User: A tryptophan on one of the target's helices stands out at this site. The target is a DUF2507 domain-containing protein from Bacillaceae, and the binder is a 65-residue minibinder.

Target: MHWNVFRNRQKPQEYFYNSVENNQIITLLKRAGREPYRKRGFVLESSNNQKSGEMEAVPLFGYELMRDILLPEILGKHTTDILYWGGKSLARRFPLVSLEETEAFFLEAGWGKLSLADDKKDEQIFILSGPFVERRLSLKTDISFKMEAGFLAEQVQSKKKAVTEAAEEIHKRSKTVKFIVRTDPKDKIE

Starting binder: MSEERRELLREAERAYEELRRQARNIPDRILAEFLLWAIENFDDTPENIVRQLIERVREVLERLR

Backbone model:
């Protein structure tokens, strides 16, 4: 049996998206008082929990412990390669349609403020900034943005239908990270 | 699936089972879950990632001996 465009339009993303409602990620977001992401409906409308006046926040040190200390200790010397793959895997679970949805996801994930600085046929340049990025860049340990790079690579690849990879450049003076996302149009997918 | 790729999957499954059985602390158990995640999504997981996870698991298993 061959995948066809109509069946693929109906099946991979929509089928996966419908099953995500029972996903642990959805459960965690609901416990935090946030609306789960929906296919094409990453609606940025605030949840009712913001009306309660309770701020649901994680101490920054706890976030750093998990991401910048514990995770590299668990994964070892291949951490950056594994996290790049992890970012791609997350993008497949959270297929985002628009730049606005991607920007919202980055904020919700605690990754930072994402903006599109340049958009060419086979190359997109994103800039990541904000207080979380500045904090992570100030750390004395090696930190990785490979998860973000992998996420962006997979999101762009899904839209371009050709092999896409991303690299990051840390710009300490501007306290930003630049993601260079390149598609090889000759290396098609599907 | 190629025969080489199927053998890689079997190797990953063996490494996972060995770590799952021997792990006693939370970090080692979490590592096992990362390898399991790669196994469950094997069709979407590059071979170099699977091999890197197996390598890390084997490093940990050597420590546990």
């Amino acid at each position: 049996m061959h995948w066809n465009v109509f069946r693929n339009r109906q099946k991979p993303q929509e089928y996966f998206y419908n099953s995500v409602e029972n996903n642990q990620i959805i459960t965690l977001l609901k416990r935090a008082g946030r609306e789960p992401y929906r296919k094409r409906g990453f609606v940025l409308e605030s949840s009712n929990n913001q009306k309660s006046g309770e701020m649901e926040a994680v101490p920054l040190f706890g976030y750093e412990l998990m991401r910048d200390i514990l995770l590299p200790e668990i994964l070892g010397k291949h951490t950056t390669d594994i996290l790049y793959w992890g970012g791609k895997s997350l993008a497949r679970r959270f297929p985002l349609v628009s730049l606005e949805e991607t920007e919202a996801f980055f904020l919700e994930a605690g990754w930072g403020k994402l903006s599109l600085a340049d958009d060419k046929k086979d190359e997109q340049i994103f800039i990541l900034s904000g207080p979380f990025v500045e904090r992570r860049l100030s750390l004395k340990t090696d930190i990785s943005f490979k998860m973000e790079a992998g996420f962006l690579a997979e999101q762009v690849q899904s839209k371009k239908k050709a092999v896409t990879e991303a690299a990051e450049e840390i710009h300490k003076r501007s306290k930003t990270v630049k993601f260079i996302v390149r598609t090889d149009p000759k290396d098609k997918i599907e | 699936m190629s025969e080489e790729r199927r053998e890689l999957l079997r190797e990953a499954e063996r490494a996972y089972e060995e770590l799952r059985r021997q792990a006693r602390n939370i970090p080692d158990r979490i590592l096992a879950e990362f390898l399991l995640w790669a196994i469950e999504n094997f069709d979407d997981t590059p071979e170099n990632i699977v091999r890197q996870l197996i390598e890390r698991v084997r490093e940990v298993l050597e420590r546990l001996r």

How do they meet?

Expert: The structures are computed, and every effect on binding is an estimate that no experiment has checked. That tryptophan, target W85, is surrounded by binder W37, A38, T45 and I49. Nearby, the binder's second and third helices cover a nonpolar patch made of target L71, I74, L75 and I82. The third helix also makes polar contacts with target K77, H78 and D81. This design is our first baseline.

User: What does L53W+E55N do?

Expert: In the binder's third helix, L53 rests on target I82, while E55 forms a salt bridge with target K77 and a hydrogen bond with H78. The pair is predicted to be harmful. The variant has no reliable placement, so crowding by tryptophan and loss of the charge are both possible causes.

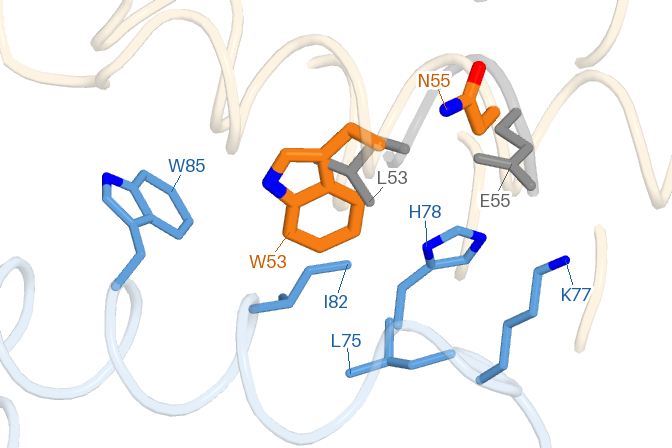
Binder edits L53W+E55N, old side chains gray and new ones orange, with target L75, K77, H78, I82 and W85 in blue. The close-ups each come from a single predicted structure, whose polar contacts are dashed; the description keeps to bonds found in a majority of the models.

User: And E59D?

Expert: Binder E59, further along that helix, only grazes target K77. Shortening it is predicted to be harmless but no gain, so the baseline stays. Aspartate finds no lasting contact, suggesting a peripheral position.

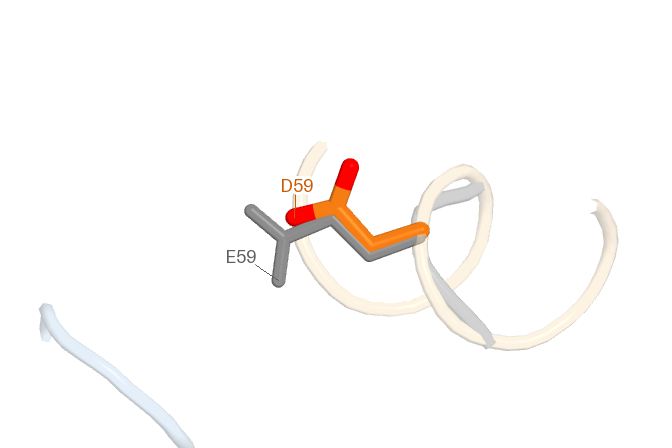
Binder edit E59D, with the old binder laid onto the new pose.

User: What about F34L+R56A?

Expert: Binder F34, in the second helix, touches target L71 and L75. Binder R56, in the third, lies against target L75 and G76 and hydrogen-bonds to the backbone of E73 and I74. Together the edits are predicted to be harmful. No dependable pose emerges; two smaller side chains may leave the patch underfilled, but neither can be blamed alone.

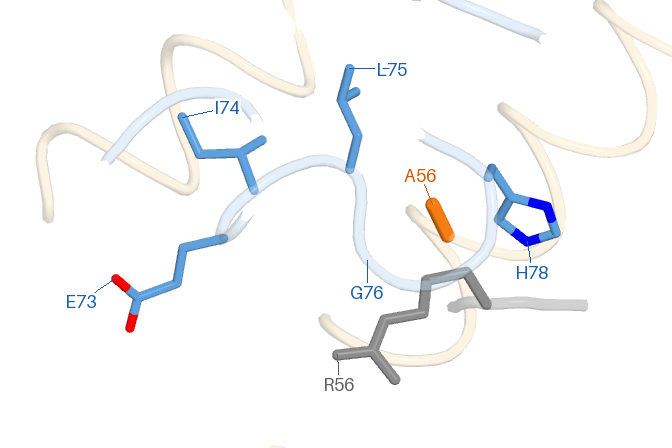
Binder edit R56A beside target E73, I74, L75, G76 and H78.

User: How does L31E fare?

Expert: Binder L31, in the second helix, sits against target I74. The prediction is that this edit is harmful. The binder's position becomes uncertain, perhaps because a carboxylate cannot reproduce leucine's fit on a nonpolar surface.

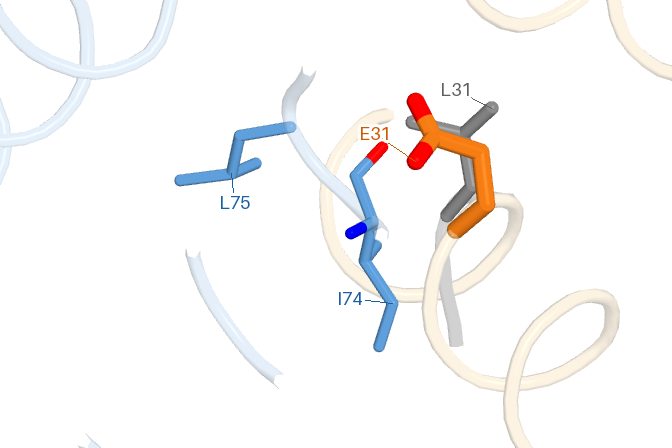
Binder edit L31E near target I74 and L75.

User: And L31Q?

Expert: This puts a neutral amide in place of the same leucine on target I74. It too is predicted to be harmful. The pose is again unresolved, so charge alone seems not to be the problem.

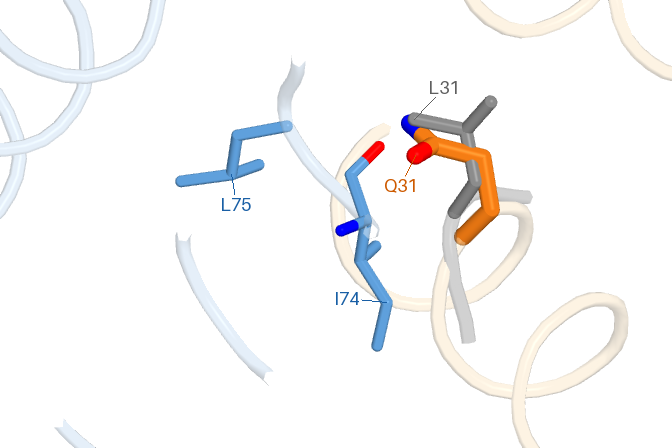
Binder edit L31Q near target I74 and L75.

User: What happens with R56L?

Expert: The edit replaces the binder arginine that bonds to the target backbone at E73 and I74. It is predicted to be very helpful, and the variant becomes the baseline. Leucine settles against target L75 and H78, and the pose shifts, bringing binder F34 and I49 onto target I82. Compact nonpolar packing may be worth more here than hydrogen bonds from a long, flexible side chain.

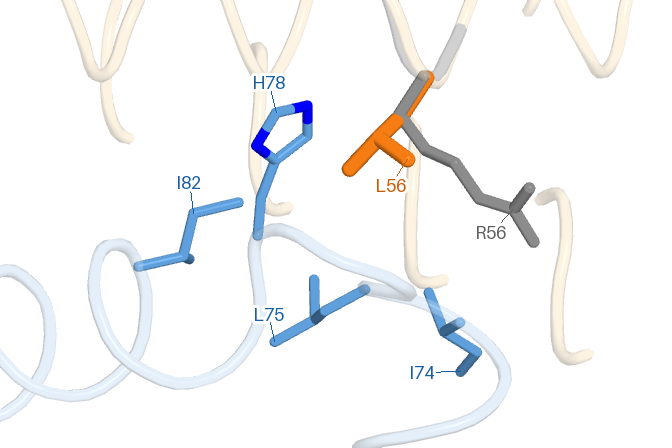
Binder edit R56L with target I74, L75, H78 and I82, the old binder laid onto the new pose.

User: What does N41D do?

Expert: Binder N41, in the second helix, has no steady partner on the target. Aspartate is predicted to be helpful and is carried forward. In an adjusted pose, it forms a salt bridge with target R92, and both it and binder W37 hydrogen-bond to target S89. Pairing with the arginine's positive charge is the likely benefit.

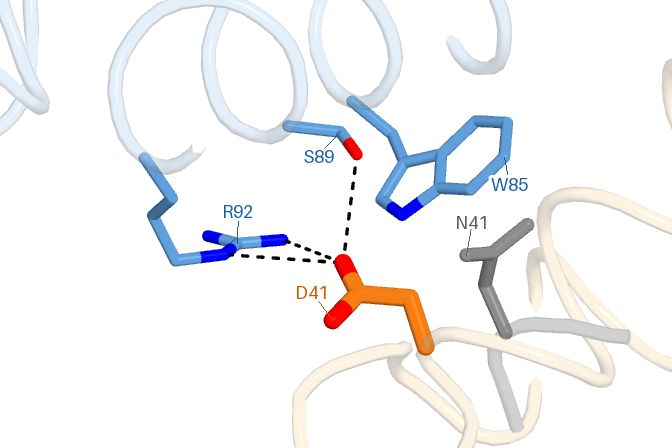
Binder edit N41D with target W85, S89 and R92.

User: How about F34I+W37V?

Expert: In the second helix, binder F34 now touches target L71, L75 and I82. Binder W37 spreads over target W85, G86, S89, L90 and R93. This combination is predicted to be helpful, and both edits join the baseline. The binder shifts, both new side chains meet target W85, and binder D41 loses its hydrogen bond to target S89. The helix may sit better against the target's tryptophan, though this trial cannot divide the credit.

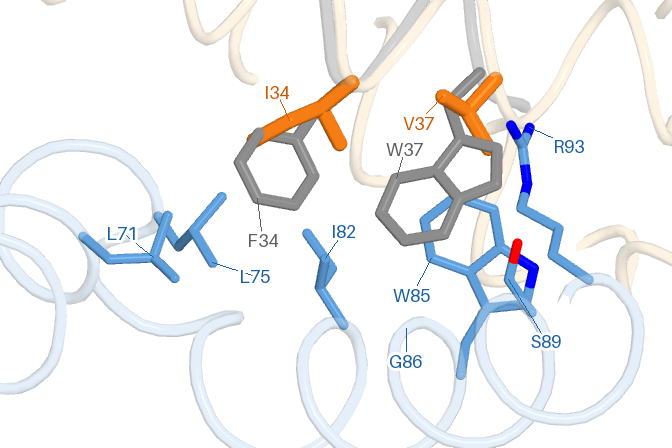
Binder edits F34I+W37V with target L71, L75, I82, W85, S89 and R93.

User: And I34P?

Expert: Binder I34 leans on target W85 from within the second helix. Proline here is predicted to be very harmful. No trustworthy pose results. Lacking a backbone amide hydrogen, proline probably distorts this helix.

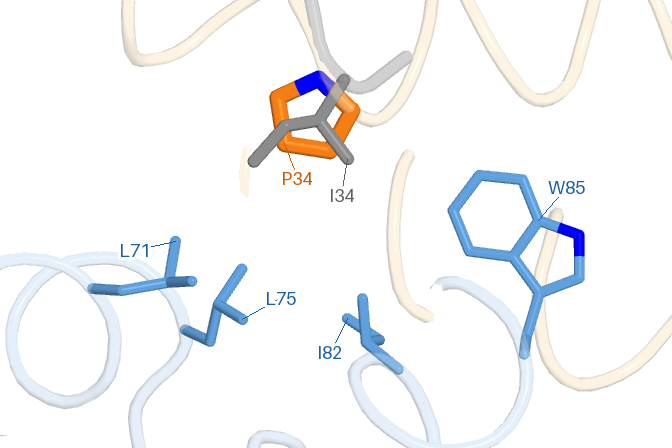
Binder edit I34P laid onto the earlier pose, with target L71, L75, I82 and W85.

User: What about L31I?

Expert: This swaps the binder leucine on target I74 for its isomer. The edit is predicted to be very harmful. Isoleucine still touches target I74, so the contacts do not explain it. Branching nearer the backbone may suit the helix or the packing less well, implying that leucine's shape matters beyond its being nonpolar.

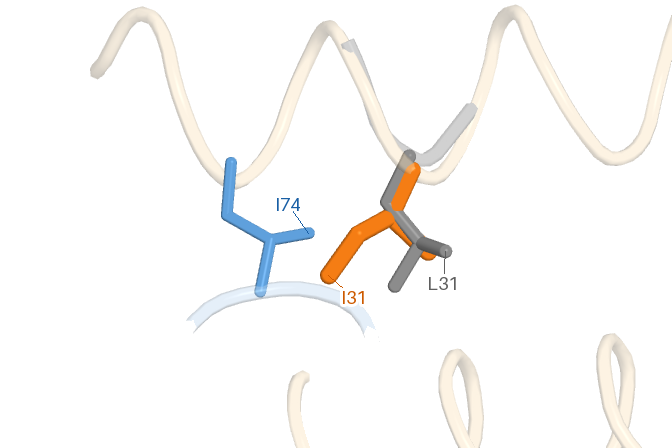
Binder edit L31I with target I74, the old binder laid onto the new pose.

User: How does I49K fare?

Expert: From the third helix, binder I49 nestles among target D81, I82 and W85. Lysine is predicted to be very harmful. The binder cannot be placed with confidence. Burying a charge there plausibly costs more than any pairing with target D81 could repay.

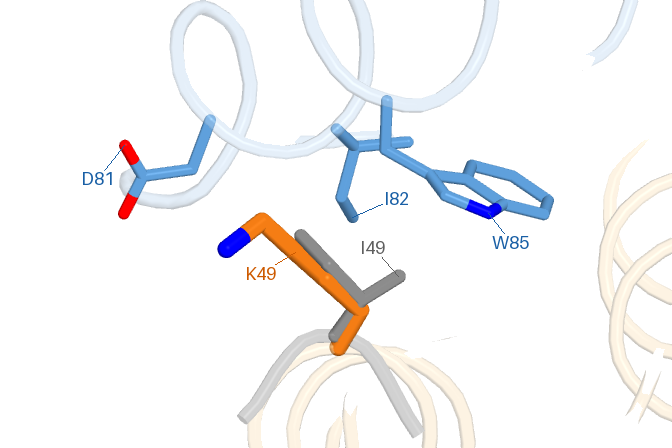
Binder edit I49K with target D81, I82 and W85.

User: What happens with V37N+I49V?

Expert: Both binder residues touch target W85, and I49 also reaches target D81 and I82. Changing the two is predicted to be harmful. Binder N37 hydrogen-bonds to target R93, binder V49 retains only target W85, and binder P46 now meets that ring too. Thinner nonpolar packing may be responsible, through either edit or both.

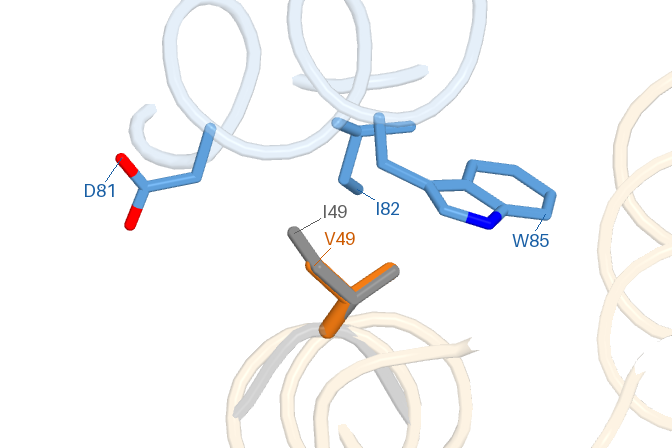
Binder edit I49V with target D81, I82 and W85, the old binder laid onto the new pose.

User: And P27G+Q52L?

Expert: Binder P27, early in the second helix, contacts target L70 and I74. Binder Q52, in the third, lies against target H78 and hydrogen-bonds to D81. This pair is predicted to be very harmful. Glycine scarcely reaches target I74, while leucine keeps H78 without the hydrogen bond. As the pose moves, binder I49 leaves target I82, and binder E55 loses its bonds to target K77 and H78. Either edit could be unseating the binder.

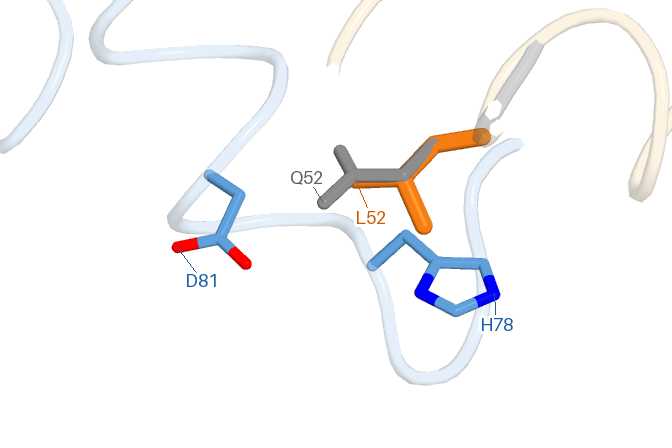
Binder edit Q52L with target H78 and D81, the old binder laid onto the new pose.

User: What does T45I do?

Expert: Binder T45 touches target W85 from the loop between the second and third helices. The edit is predicted to be harmful. Isoleucine keeps that contact, binder D41 gains a hydrogen bond to target W85, and binder D44 gains a salt bridge with target R92. However, binder I34 comes off the tryptophan, a loss that may outweigh those additions.

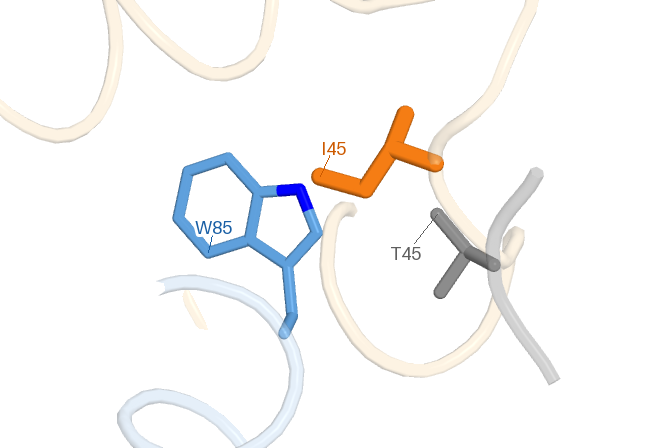
Binder edit T45I beside target W85.

User: How about E40I?

Expert: Binder E40, in the second helix, makes no persistent target contact. Replacing it is predicted to be very harmful. No clear pose emerges, and the contacts offer no explanation. The glutamate might support the binder's own helix or its charge balance.

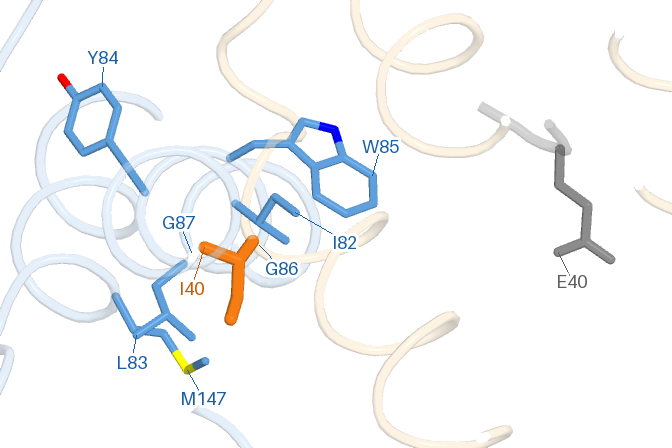
Binder edit E40I laid onto the earlier pose, with target I82 through G87 and M147.

User: And Q52V?

Expert: This replaces the binder glutamine that touches target H78 and bonds to D81. Valine is predicted to be harmful. It contacts target H78 and I82, but the pose shifts and binder E55 again loses its salt bridge and hydrogen bond. Since both replacements of binder Q52 show that loss, glutamine probably helps align this polar edge.

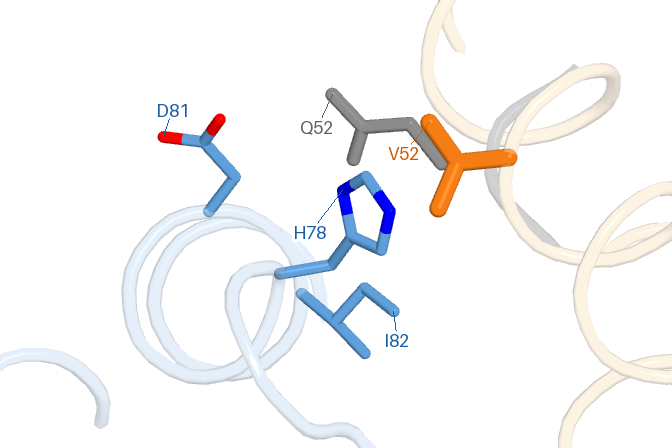
Binder edit Q52V with target H78, D81 and I82.

User: What about V37W?

Expert: Binder V37 rests on target W85, and the edit restores the original residue. It is predicted to be harmless, with no clear gain, so valine stays. Tryptophan reaches target W85, S89, L90 and R93, yet that wider coverage apparently adds little. This points to F34I as the source of the gain in the F34I+W37V trial.

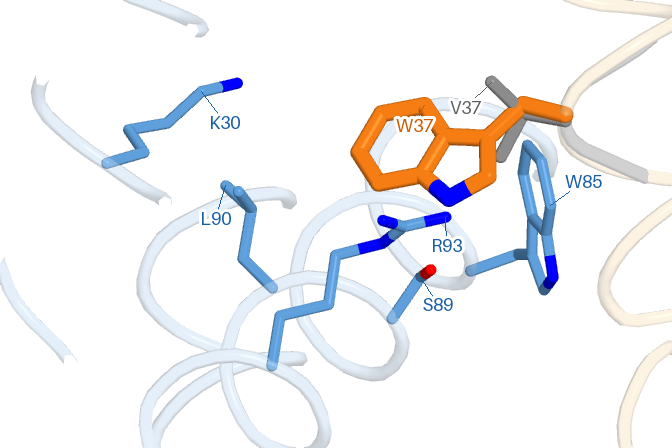
Binder edit V37W with target K30, W85, S89, L90 and R93, the old binder laid onto the new pose.

User: Which design is best overall?

Expert: The baseline carrying F34I+W37V+N41D+R56L is predicted to bind far better than the start, with a confidently modeled interface.

Final binder: MSEERRELLREAERAYEELRRQARNIPDRILAEILLVAIEDFDDTPENIVRQLIELVREVLERLR

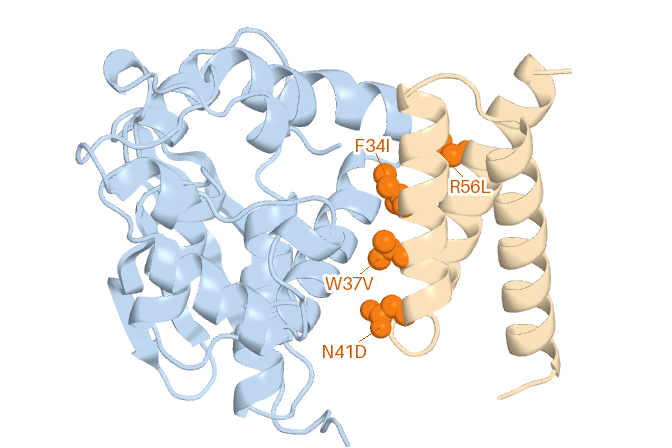
The whole final complex, target pale blue and binder pale orange, with side chains that differ from the start as orange spheres.

User: What does this target want from a binder?

Expert: The predictions favor compact, mostly nonpolar side chains around target W85, supplied by binder I34, V37, A38, T45 and I49, although position 37 also accepts tryptophan. On the neighboring patch, binder P27, I30 and L31 cover target I74, with leucine preferred over every alternative tried at 31. Binder L53 meets target I82, and leucine at binder position 56, against target L75 and H78, brings the largest predicted gain.

At the edges, the predictions favor matched polar partners: binder D41 with target R92, binder Q52 with target D81, and binder E55 with target K77 and H78. They argue against charge at binder positions 31 and 49, proline at 34, and added nonpolar character at 40, 45 or 52, even where the variant picks up new contacts.